# Side-chain changes in a nanobody against regulatory protein Spx

The N-terminal methionine of the target, regulatory protein Spx from Bacillota, lies close to the C-terminal helix, so both ends of the chain contribute to one binding site. All structures and outcomes here come from computational structure prediction, and none has been tested experimentally.

Target sequence: MNFLFVEYPKCSTCQKAKKWLDAHGVSYDSRSIVEQNPSAAELKEWVARSGLPLKRFFNTSGRKYQALGLKDRLPQMSEAEQLELLATDGMLVKRPLLVGSGLVLAGFREKEWEAALEG

Starting nanobody sequence: EVQLVESGGGLVQAGGSLRLSCAASGSPYESINKRWYRQAPGKQRELVASIRFNGRIEYVDSVKGRFTISRDNAENTLYLQMNSLKPEDTAVYYCWDFIYYGGRQEYWGQGTQVTVSS

Backbone model:
């Protein structure tokens, strides 16, 4: 099984996740979340695979998220509108993402990643 | 719906061999981990062998060197080759499949009986 690892290379959390993947023998291809940002269609599919709420895919600690006031705006937006918003700028998207056959994980949470890949 | 169907069990004399199969259907997603378990009468179900998405294989000590787990991804089938069988290998053997789709999803087969006579 080969995974897609969507990352911002300068992010320390992404670097930690990459080391974790290597230590656990996970095969993956890297993709820049900024230079090759996810499309709305990709995000729709990935949210569905993840079983996570769409808000988990927002980079809530990011400057652009805060500058756009998204904490107060997201509840007023449809799911389709939120997906289109995420697709406008990879810096709005939570990183890293790990994307597999039916598996999608958003943000590096070691216990969550262990539960998903060790089972 | 994921369905697992074991086959290949039966009665065999000690020292003999059996090959168990587990055909999986109904899942569009690749398995994260596949396992064989067994349960002898009056005992708890125990892990026998596992094979993970990255090819890592583990066996319980009592079967090492005698049993071999393998899979055929094209046929979505899991195998257990059991050689040098002993009466203590007598059990119902279950296949187990783990996929991750919106969370952890585990599936069990109905089991196949293996009986090893002395």
């Amino acid at each position: 099984m080969n995974f897609l690892f969507v990352e911002y290379p300068k992010c320390s959390t992404c670097q930690k996740a990459k080391k974790w993947l290597d230590a656990h023998g996970v095969s993956y291809d890297s993709r820049s979340i900024v230079e090759q940002n996810p499309s709305a269609a990709e995000l729709k599919e990935w949210v569905a695979r993840s079983g996570l709420p769409l808000k988990r895919f927002f980079n809530t600690s990011g400057r652009k998220y805060q500058a756009l006031g998204l904490k107060d705006r997201l509840p007023q937006m449809s799911e389709a509108e939120q997906l289109e918003l995420l697709a406008t700028d990879g810096m709005l998207v939570k990183r890293p993402l790990l994307v597999g056959s039916g598996l999608v994980l958003a943000g590096f949470r070691e216990k969550e990643w262990e539960a998903a890949l060790e089972g | 719906e994921v369905q697992l169907v074991e086959s290949g069990g039966g009665l065999v004399q000690a020292g003999g061999s059996l090959r168990l199969s587990c055909a999986a259907s109904g899942s569009p997603y690749e398995s994260i981990n596949k396992r064989w378990y067994r349960q002898a009468p009056g005992k708890q179900r125990e892990l026998v062998a596992s094979i993970r998405f990255n090819g890592r294989i583990e066996y319980v000590d009592s079967v090492k060197g005698r049993f071999t787990i393998s899979r055929d991804n094209a046929e979505n089938t899991l195998y257990l080759q059991m050689n040098s069988l002993k009466p203590e290998d007598t059990a119902v053997y279950y296949c187990w499949d783990f996929i991750y789709y919106g969370g952890r999803q585990e599936y069990w087969g109905q089991g196949t009986q293996v009986t090893v006579s002395s």

Residues are numbered sequentially along each chain, not by an antibody scheme. In the starting model, the binder's CDR1 and CDR2 loops meet target M1 and L117, while CDR3 reaches from target R49 across L103 and L105 to the C-terminal helix. Each candidate is made from, and compared with, the parent sequence, meaning the best design up to that point.

## R52K

Binder R52, in CDR2, only grazes target E118. Changing it to lysine is predicted to be neutral, and the parent sequence is kept. K52 forms a salt bridge with target E118, while other contacts shift, with binder Y29 reaching target R49 and binder E30 leaving target S101. The new charge pair may be too exposed to add much, or losses elsewhere may offset it.

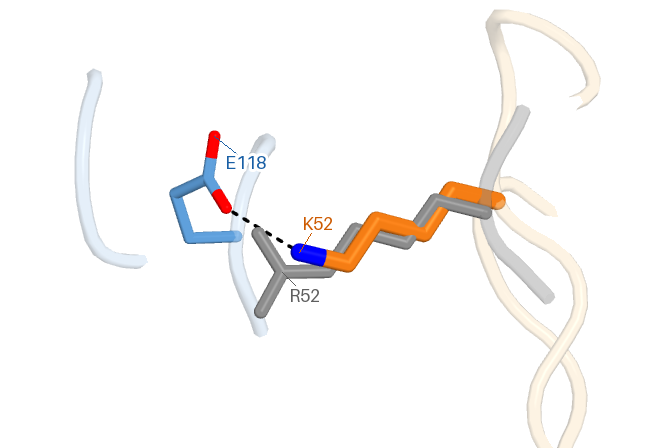
Binder R52K beside target E118, with the old side chain in gray, the new one in orange and the target residue in blue. Here and below, any dashes link polar atoms that lie close in one sampled model; the text follows the consensus of the predictions, so the two can differ.

## F53L

This candidate puts leucine in place of binder F53, a CDR2 residue resting against target M1, F3, V26 and L117. Predicted affinity falls sharply, and F53 is retained. The variant has no reliable placement on the target. Leucine is also hydrophobic, so the result suggests that this patch needs the size and flat face of an aromatic ring.

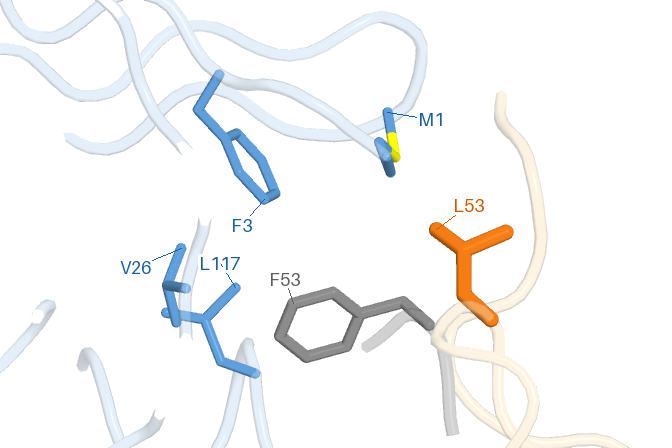
Binder F53L with target M1, F3, V26 and L117.

## R35Y/Y100S

Binder R35 hydrogen bonds to the backbone of target G119, and binder Y100, in CDR3, covers target L103, L105 and A116. Changing them to tyrosine and serine is predicted to be strongly deleterious, so neither change is kept. No dependable complex emerges. Serine would leave a hydrophobic surface uncovered, although its effect cannot be separated from that of R35Y.

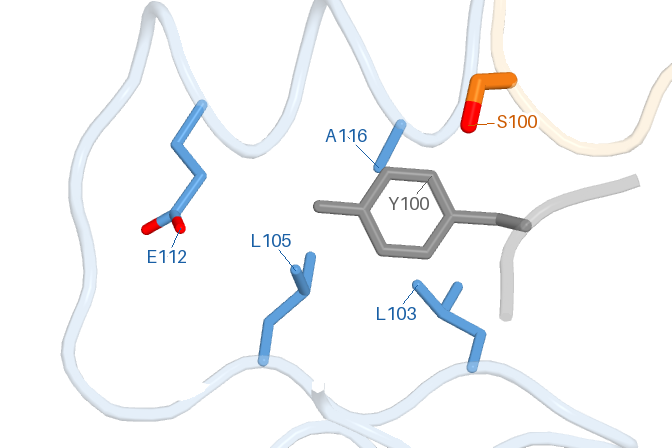
Binder Y100S, laid onto the parent's pose, with target L103, L105, E112 and A116.

## N33R/R104P

In the binder, N33 of CDR1 makes marginal contact with target E118, and R104 of CDR3 hydrogen bonds to the backbone of target A115. With arginine at 33 and proline at 104, the modelled interaction gets stronger, and this candidate becomes the parent sequence.

R33 hydrogen bonds to the backbone of target A116 and lies against G119, whereas P104 has no persistent target contact. Binder Y29 also gains a hydrogen bond to the backbone of target A48. Arginine plausibly suits the free carbonyl groups at the end of a helix, and proline may stiffen CDR3, but neither change can be credited alone.

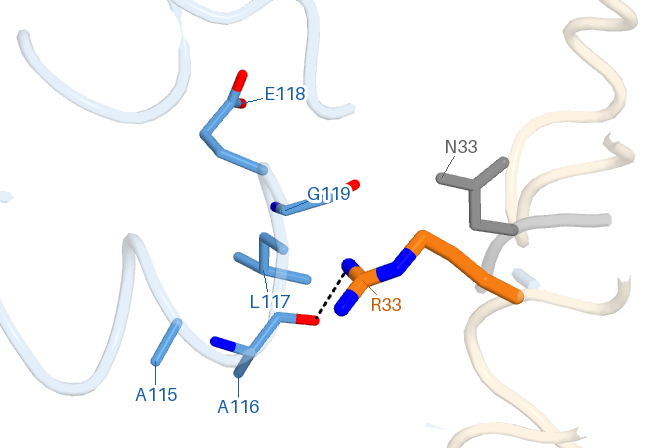
Binder N33R with target A115, A116, L117, E118 and G119.

## Y101I

Binder Y101 lies along target R49, S50 and G51 and hydrogen bonds to the backbone of A48. Isoleucine here is predicted to weaken binding and is not adopted. I101 still touches target R49 but otherwise shifts to target G102 and L103. A shorter side chain without a hydroxyl probably cannot reproduce the fit of tyrosine at the end of this helix.

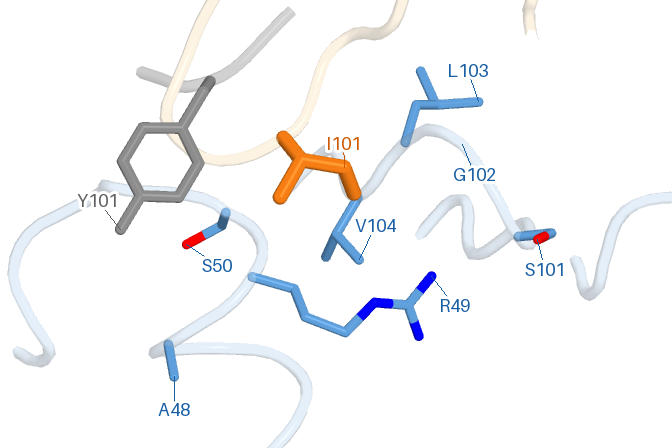
Binder Y101I with target A48, R49, S50, S101, G102, L103 and V104.

## E30P

Proline replaces binder E30, which touches target M1 and hydrogen bonds to target S101. Predicted affinity holds about steady, leaving the parent sequence in place. P30 sits against target S101 and G102, and binder Y29 loses its hydrogen bond to target A48. The glutamate's contacts appear to be dispensable, or else replaceable by the packing of the proline ring.

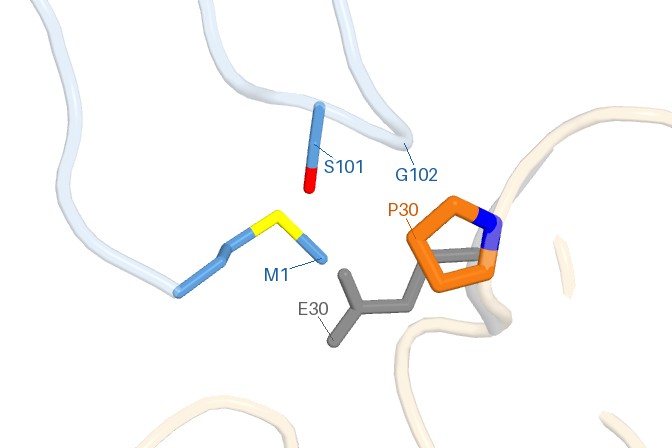
Binder E30P with target M1, S101 and G102.

## R33H/G102D

Binder R33 engages target A116 and G119, while binder G102 makes a backbone-to-backbone hydrogen bond with target S50. Introducing histidine and aspartate, respectively, is predicted to be very harmful, and both are discarded. The binder's position becomes uncertain. Histidine lacks the reach of arginine, and aspartate could crowd the close backbone approach that glycine allows, so either or both may be responsible.

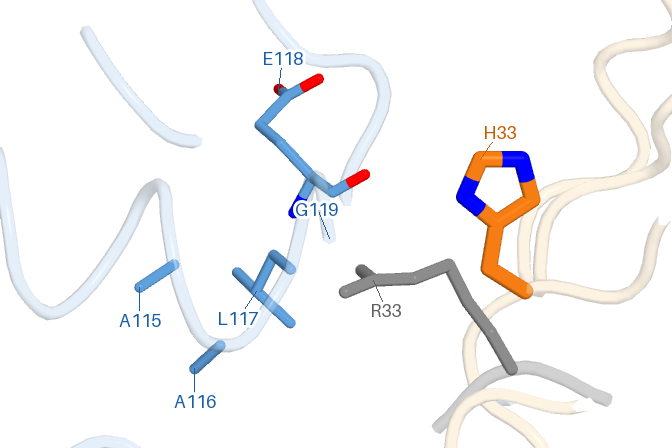
Binder R33H with target A115, A116, L117, E118 and G119.

## I32G/Y101I

This candidate removes the side chain of binder I32, which contacts target M1 and L103, and again puts isoleucine at binder Y101, beside target A48 to G51. The modelled interaction gets much weaker, and the parent sequence stands. No well-defined binding mode remains. Because Y101I alone is less damaging, glycine at 32 probably adds to the loss, through missing hydrophobic contact or a more flexible loop.

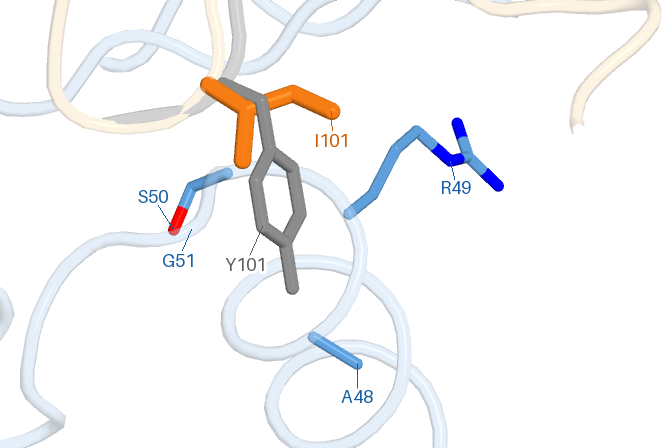
Binder Y101I with target A48, R49, S50 and G51.

## R33F

Binder R33, hydrogen bonded to the backbone of target A116 and touching G119, changes to phenylalanine. Predicted affinity falls steeply, so arginine stays. The ring lies against target L117, E118 and G119, but the hydrogen bond is gone. Binder I32 also loses contact with target M1, and binder F98 with target A116. This helix end seems to call for a hydrogen bond donor, for which nonpolar bulk is a poor substitute.

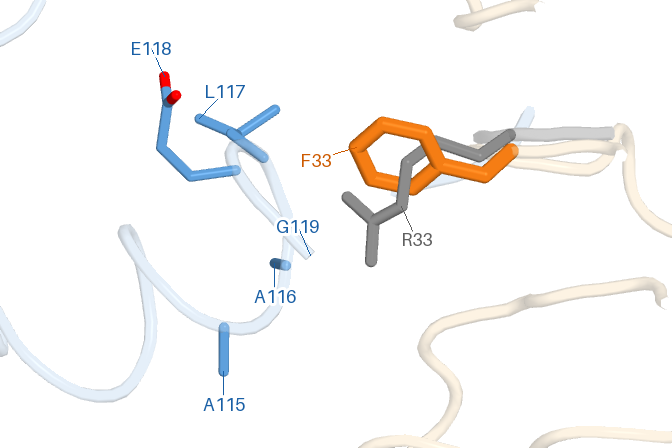
Binder R33F with target A115, A116, L117, E118 and G119.

## Y100I

Isoleucine takes the place of binder Y100, whose ring spans target L103, L105, A115 and A116. The change is predicted to weaken binding greatly and is dropped. The variant cannot be positioned with any certainty. Hydrophobicity alone appears insufficient here, perhaps because a short, branched side chain cannot bridge the target's strand and helix.

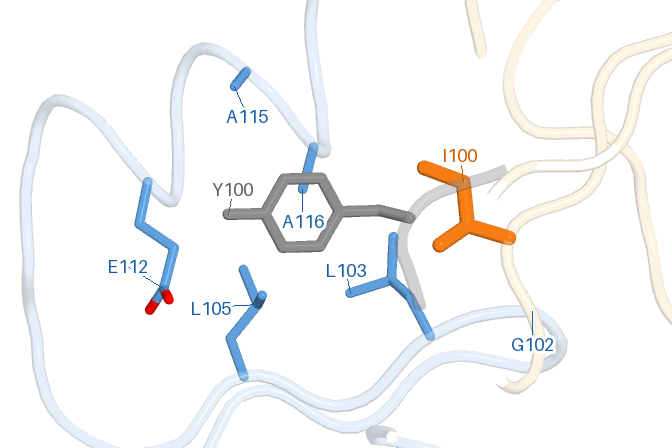
Binder Y100I with target G102, L103, L105, E112, A115 and A116.

## R52S

In the current parent sequence, binder R52 hydrogen bonds to the backbone of target L117. Shortening it to serine is predicted to be deleterious, and R52 remains. S52 makes no lasting contact with the target, although binder R33 picks up contacts with target E118. Since lysine is tolerated in the starting design, the position probably needs length, positive charge or both.

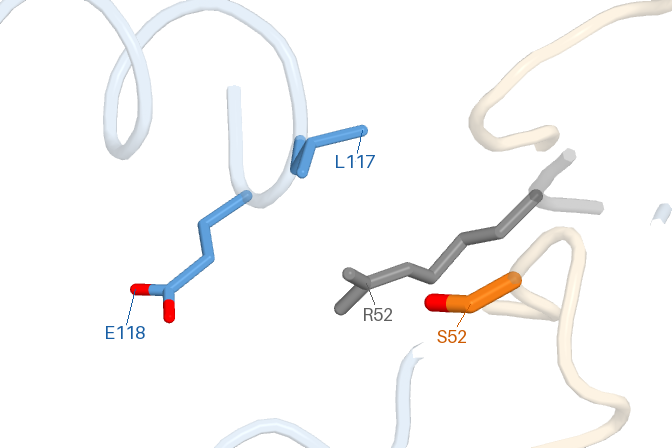
Binder R52S with target L117 and E118.

## E30Y/Y101A

Tyrosine replaces binder E30, next to target M1 and S101, and alanine replaces binder Y101, next to target A48 to G51. A large fall in predicted affinity follows, and the pair is set aside. The model yields no trustworthy arrangement of the complex. Loss of the Y101 ring is the likelier cause, given the results for Y101I and E30P, but a bulky residue at 30 could also contribute.

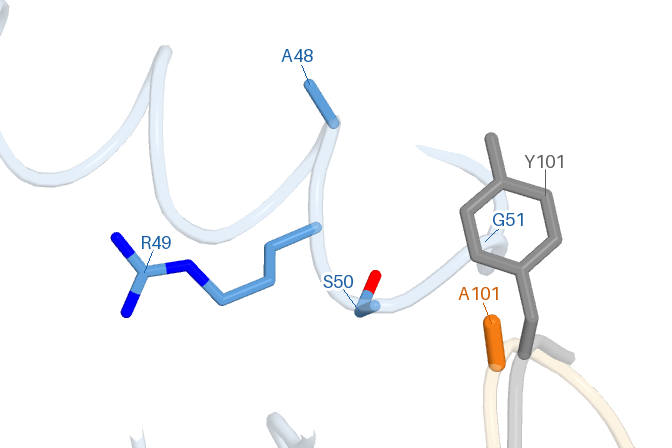
Binder Y101A with target A48, R49, S50 and G51.

## I32L

Binder I32, in contact with target M1 and L103, changes to its isomer leucine. Predicted affinity rises, and L32 joins the parent sequence. It keeps those contacts and also reaches target A116. Nearby, binder R33 and R52 gain hydrogen bonds to the backbone of target E118 and G119, respectively, though binder Y101 loses its bond to target A48. Moving the branch point outward likely lets the same nonpolar volume fit this surface better.

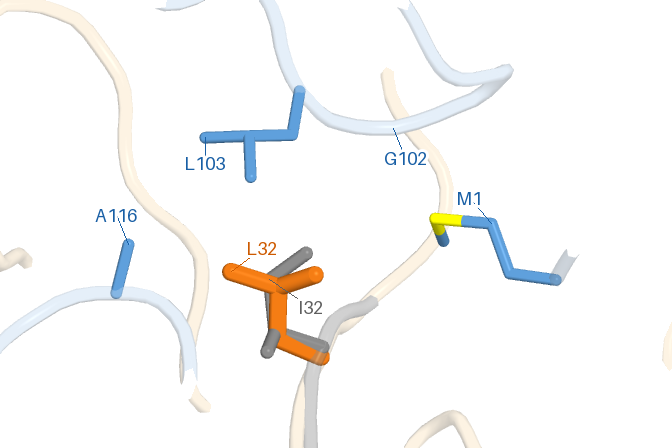
Binder I32L with target M1, G102, L103 and A116.

## R52K in the I32L/N33R/R104P background

Binder R52 now hydrogen bonds to the backbone of target L117 and G119. Lysine in this setting is predicted to be harmless but no improvement, so it is not carried forward. K52 keeps the bond to target L117, and binder R35 takes up bonding to target G119. Either long, basic side chain seems able to serve the target's C-terminal segment.

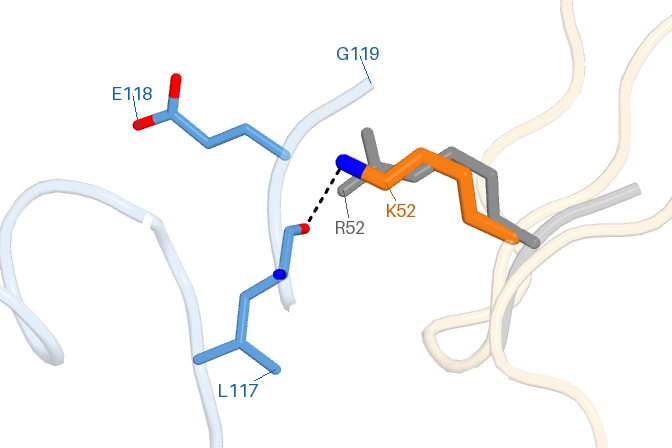
Binder R52K with target L117, E118 and G119.

## Y100K

Lysine is substituted for binder Y100, which now contacts target L103, L105, E112, A115 and A116. The modelled interaction gets far weaker, and tyrosine is retained. The prediction does not settle on a credible pose. Although lysine could in principle pair with target E112, the rest of this surface is nonpolar and probably disfavors a charge in place of a ring.

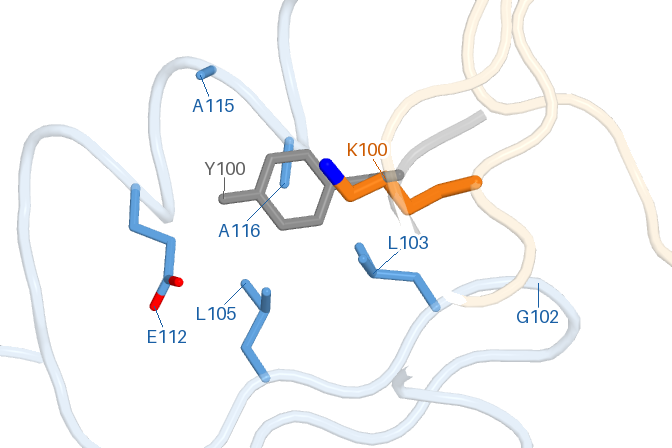
Binder Y100K with target G102, L103, L105, E112, A115 and A116.

## E30D

Binder E30, which touches target M1 and hydrogen bonds to target S101, is shortened to aspartate. The change is predicted to be neutral, and the parent sequence is unaltered. D30 keeps the hydrogen bond and rests against target S101, but no longer reaches M1. As with proline, this suggests that contact between position 30 and the target's methionine contributes little.

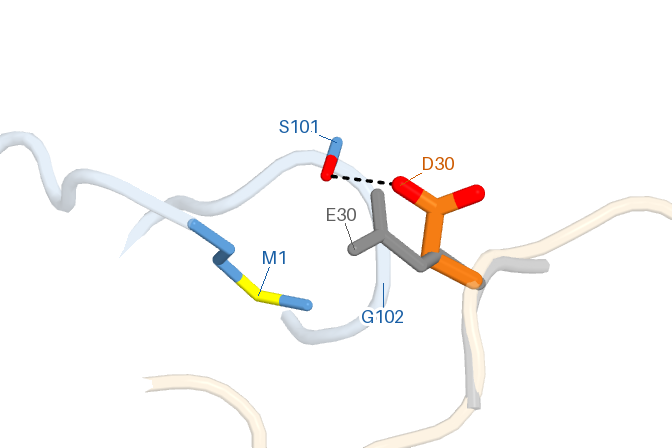
Binder E30D with target M1, S101 and G102.

## F53Y

Binder F53 sits against target M1, F3 and L117, and its backbone hydrogen bonds to that of M1. Adding a hydroxyl to make tyrosine is predicted to be beneficial, and the candidate becomes the parent sequence. Y53 makes the same contacts, while binder R33 loses its hydrogen bond to target E118. Preserving the ring may be why tyrosine is accepted where leucine is not, but the contacts do not explain its advantage over phenylalanine.

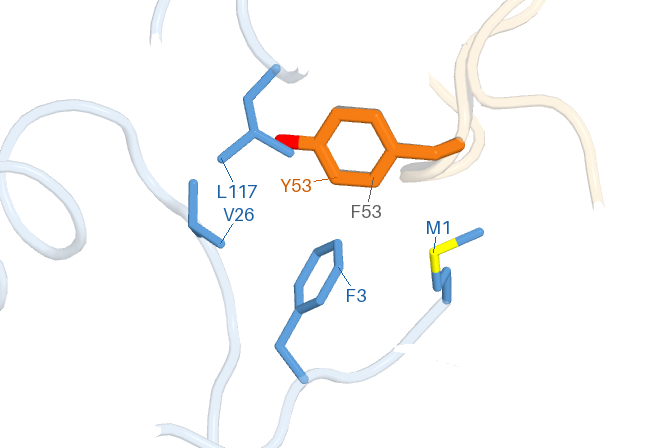
Binder F53Y with target M1, F3, V26 and L117.

## K34R/G55D

Neither binder K34, in CDR1, nor binder G55, in CDR2, is in regular contact with the target. With arginine and aspartate in their places, predicted affinity is essentially unchanged, and the parent sequence is kept. The new residues also stay out of the interface, which probably accounts for the result, although binder R33 regains its hydrogen bond to target E118.

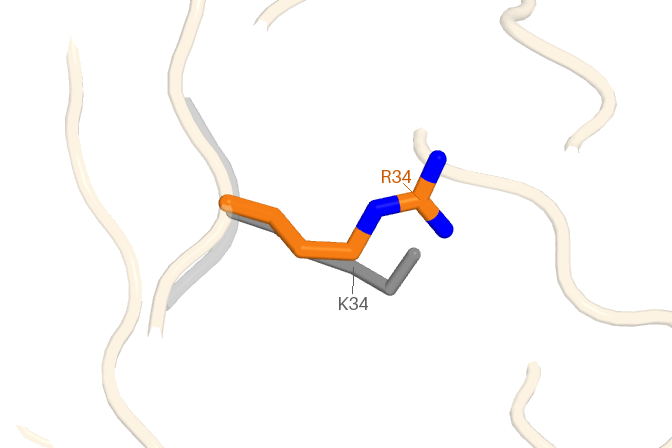
Binder K34R, with no target residue near enough to be drawn.

## The design carrying I32L/N33R/F53Y/R104P

The best design overall combines I32L/N33R/F53Y/R104P. Its predicted binding is much stronger than that of the starting nanobody, and its interface is modelled with confidence.

Final nanobody sequence: EVQLVESGGGLVQAGGSLRLSCAASGSPYESLRKRWYRQAPGKQRELVASIRYNGRIEYVDSVKGRFTISRDNAENTLYLQMNSLKPEDTAVYYCWDFIYYGGPQEYWGQGTQVTVSS

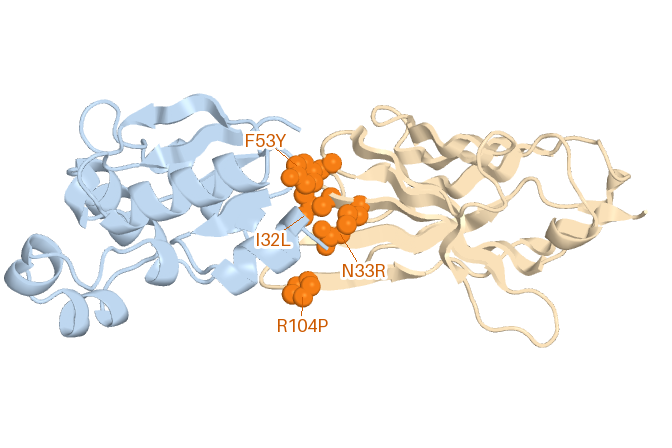
The whole final complex, with the target in pale blue, the binder in pale orange and the side chains that differ from the start as orange spheres.

## What the predictions favor against Spx

The predictions favor a hydrophobic core formed by binder positions 32, 53 and 100. Position 53 needs an aromatic ring against target M1, F3 and L117, with tyrosine preferred to phenylalanine. Position 100 favors tyrosine across target L103, L105 and the C-terminal helix. At position 32, leucine is preferred to isoleucine and touches target M1, L103 and A116.

Beside this core, long basic side chains donate hydrogen bonds to the target's C-terminal backbone. Binder position 52 accepts arginine or lysine. Position 33 favors arginine, although its gain over asparagine is seen only together with R104P. On the other flank, the favored design keeps binder Y101 along target R49 to G51 and binder G102 against the backbone of target S50, though that glycine is never varied alone.

The changes to avoid are aliphatic replacements of the binder's rings at 53, 100 and 101, lysine at 100, phenylalanine at 33, serine at 52 and probably glycine at 32. Proline or aspartate at binder position 30, and the K34R/G55D pair outside the interface, are tolerated without raising predicted affinity.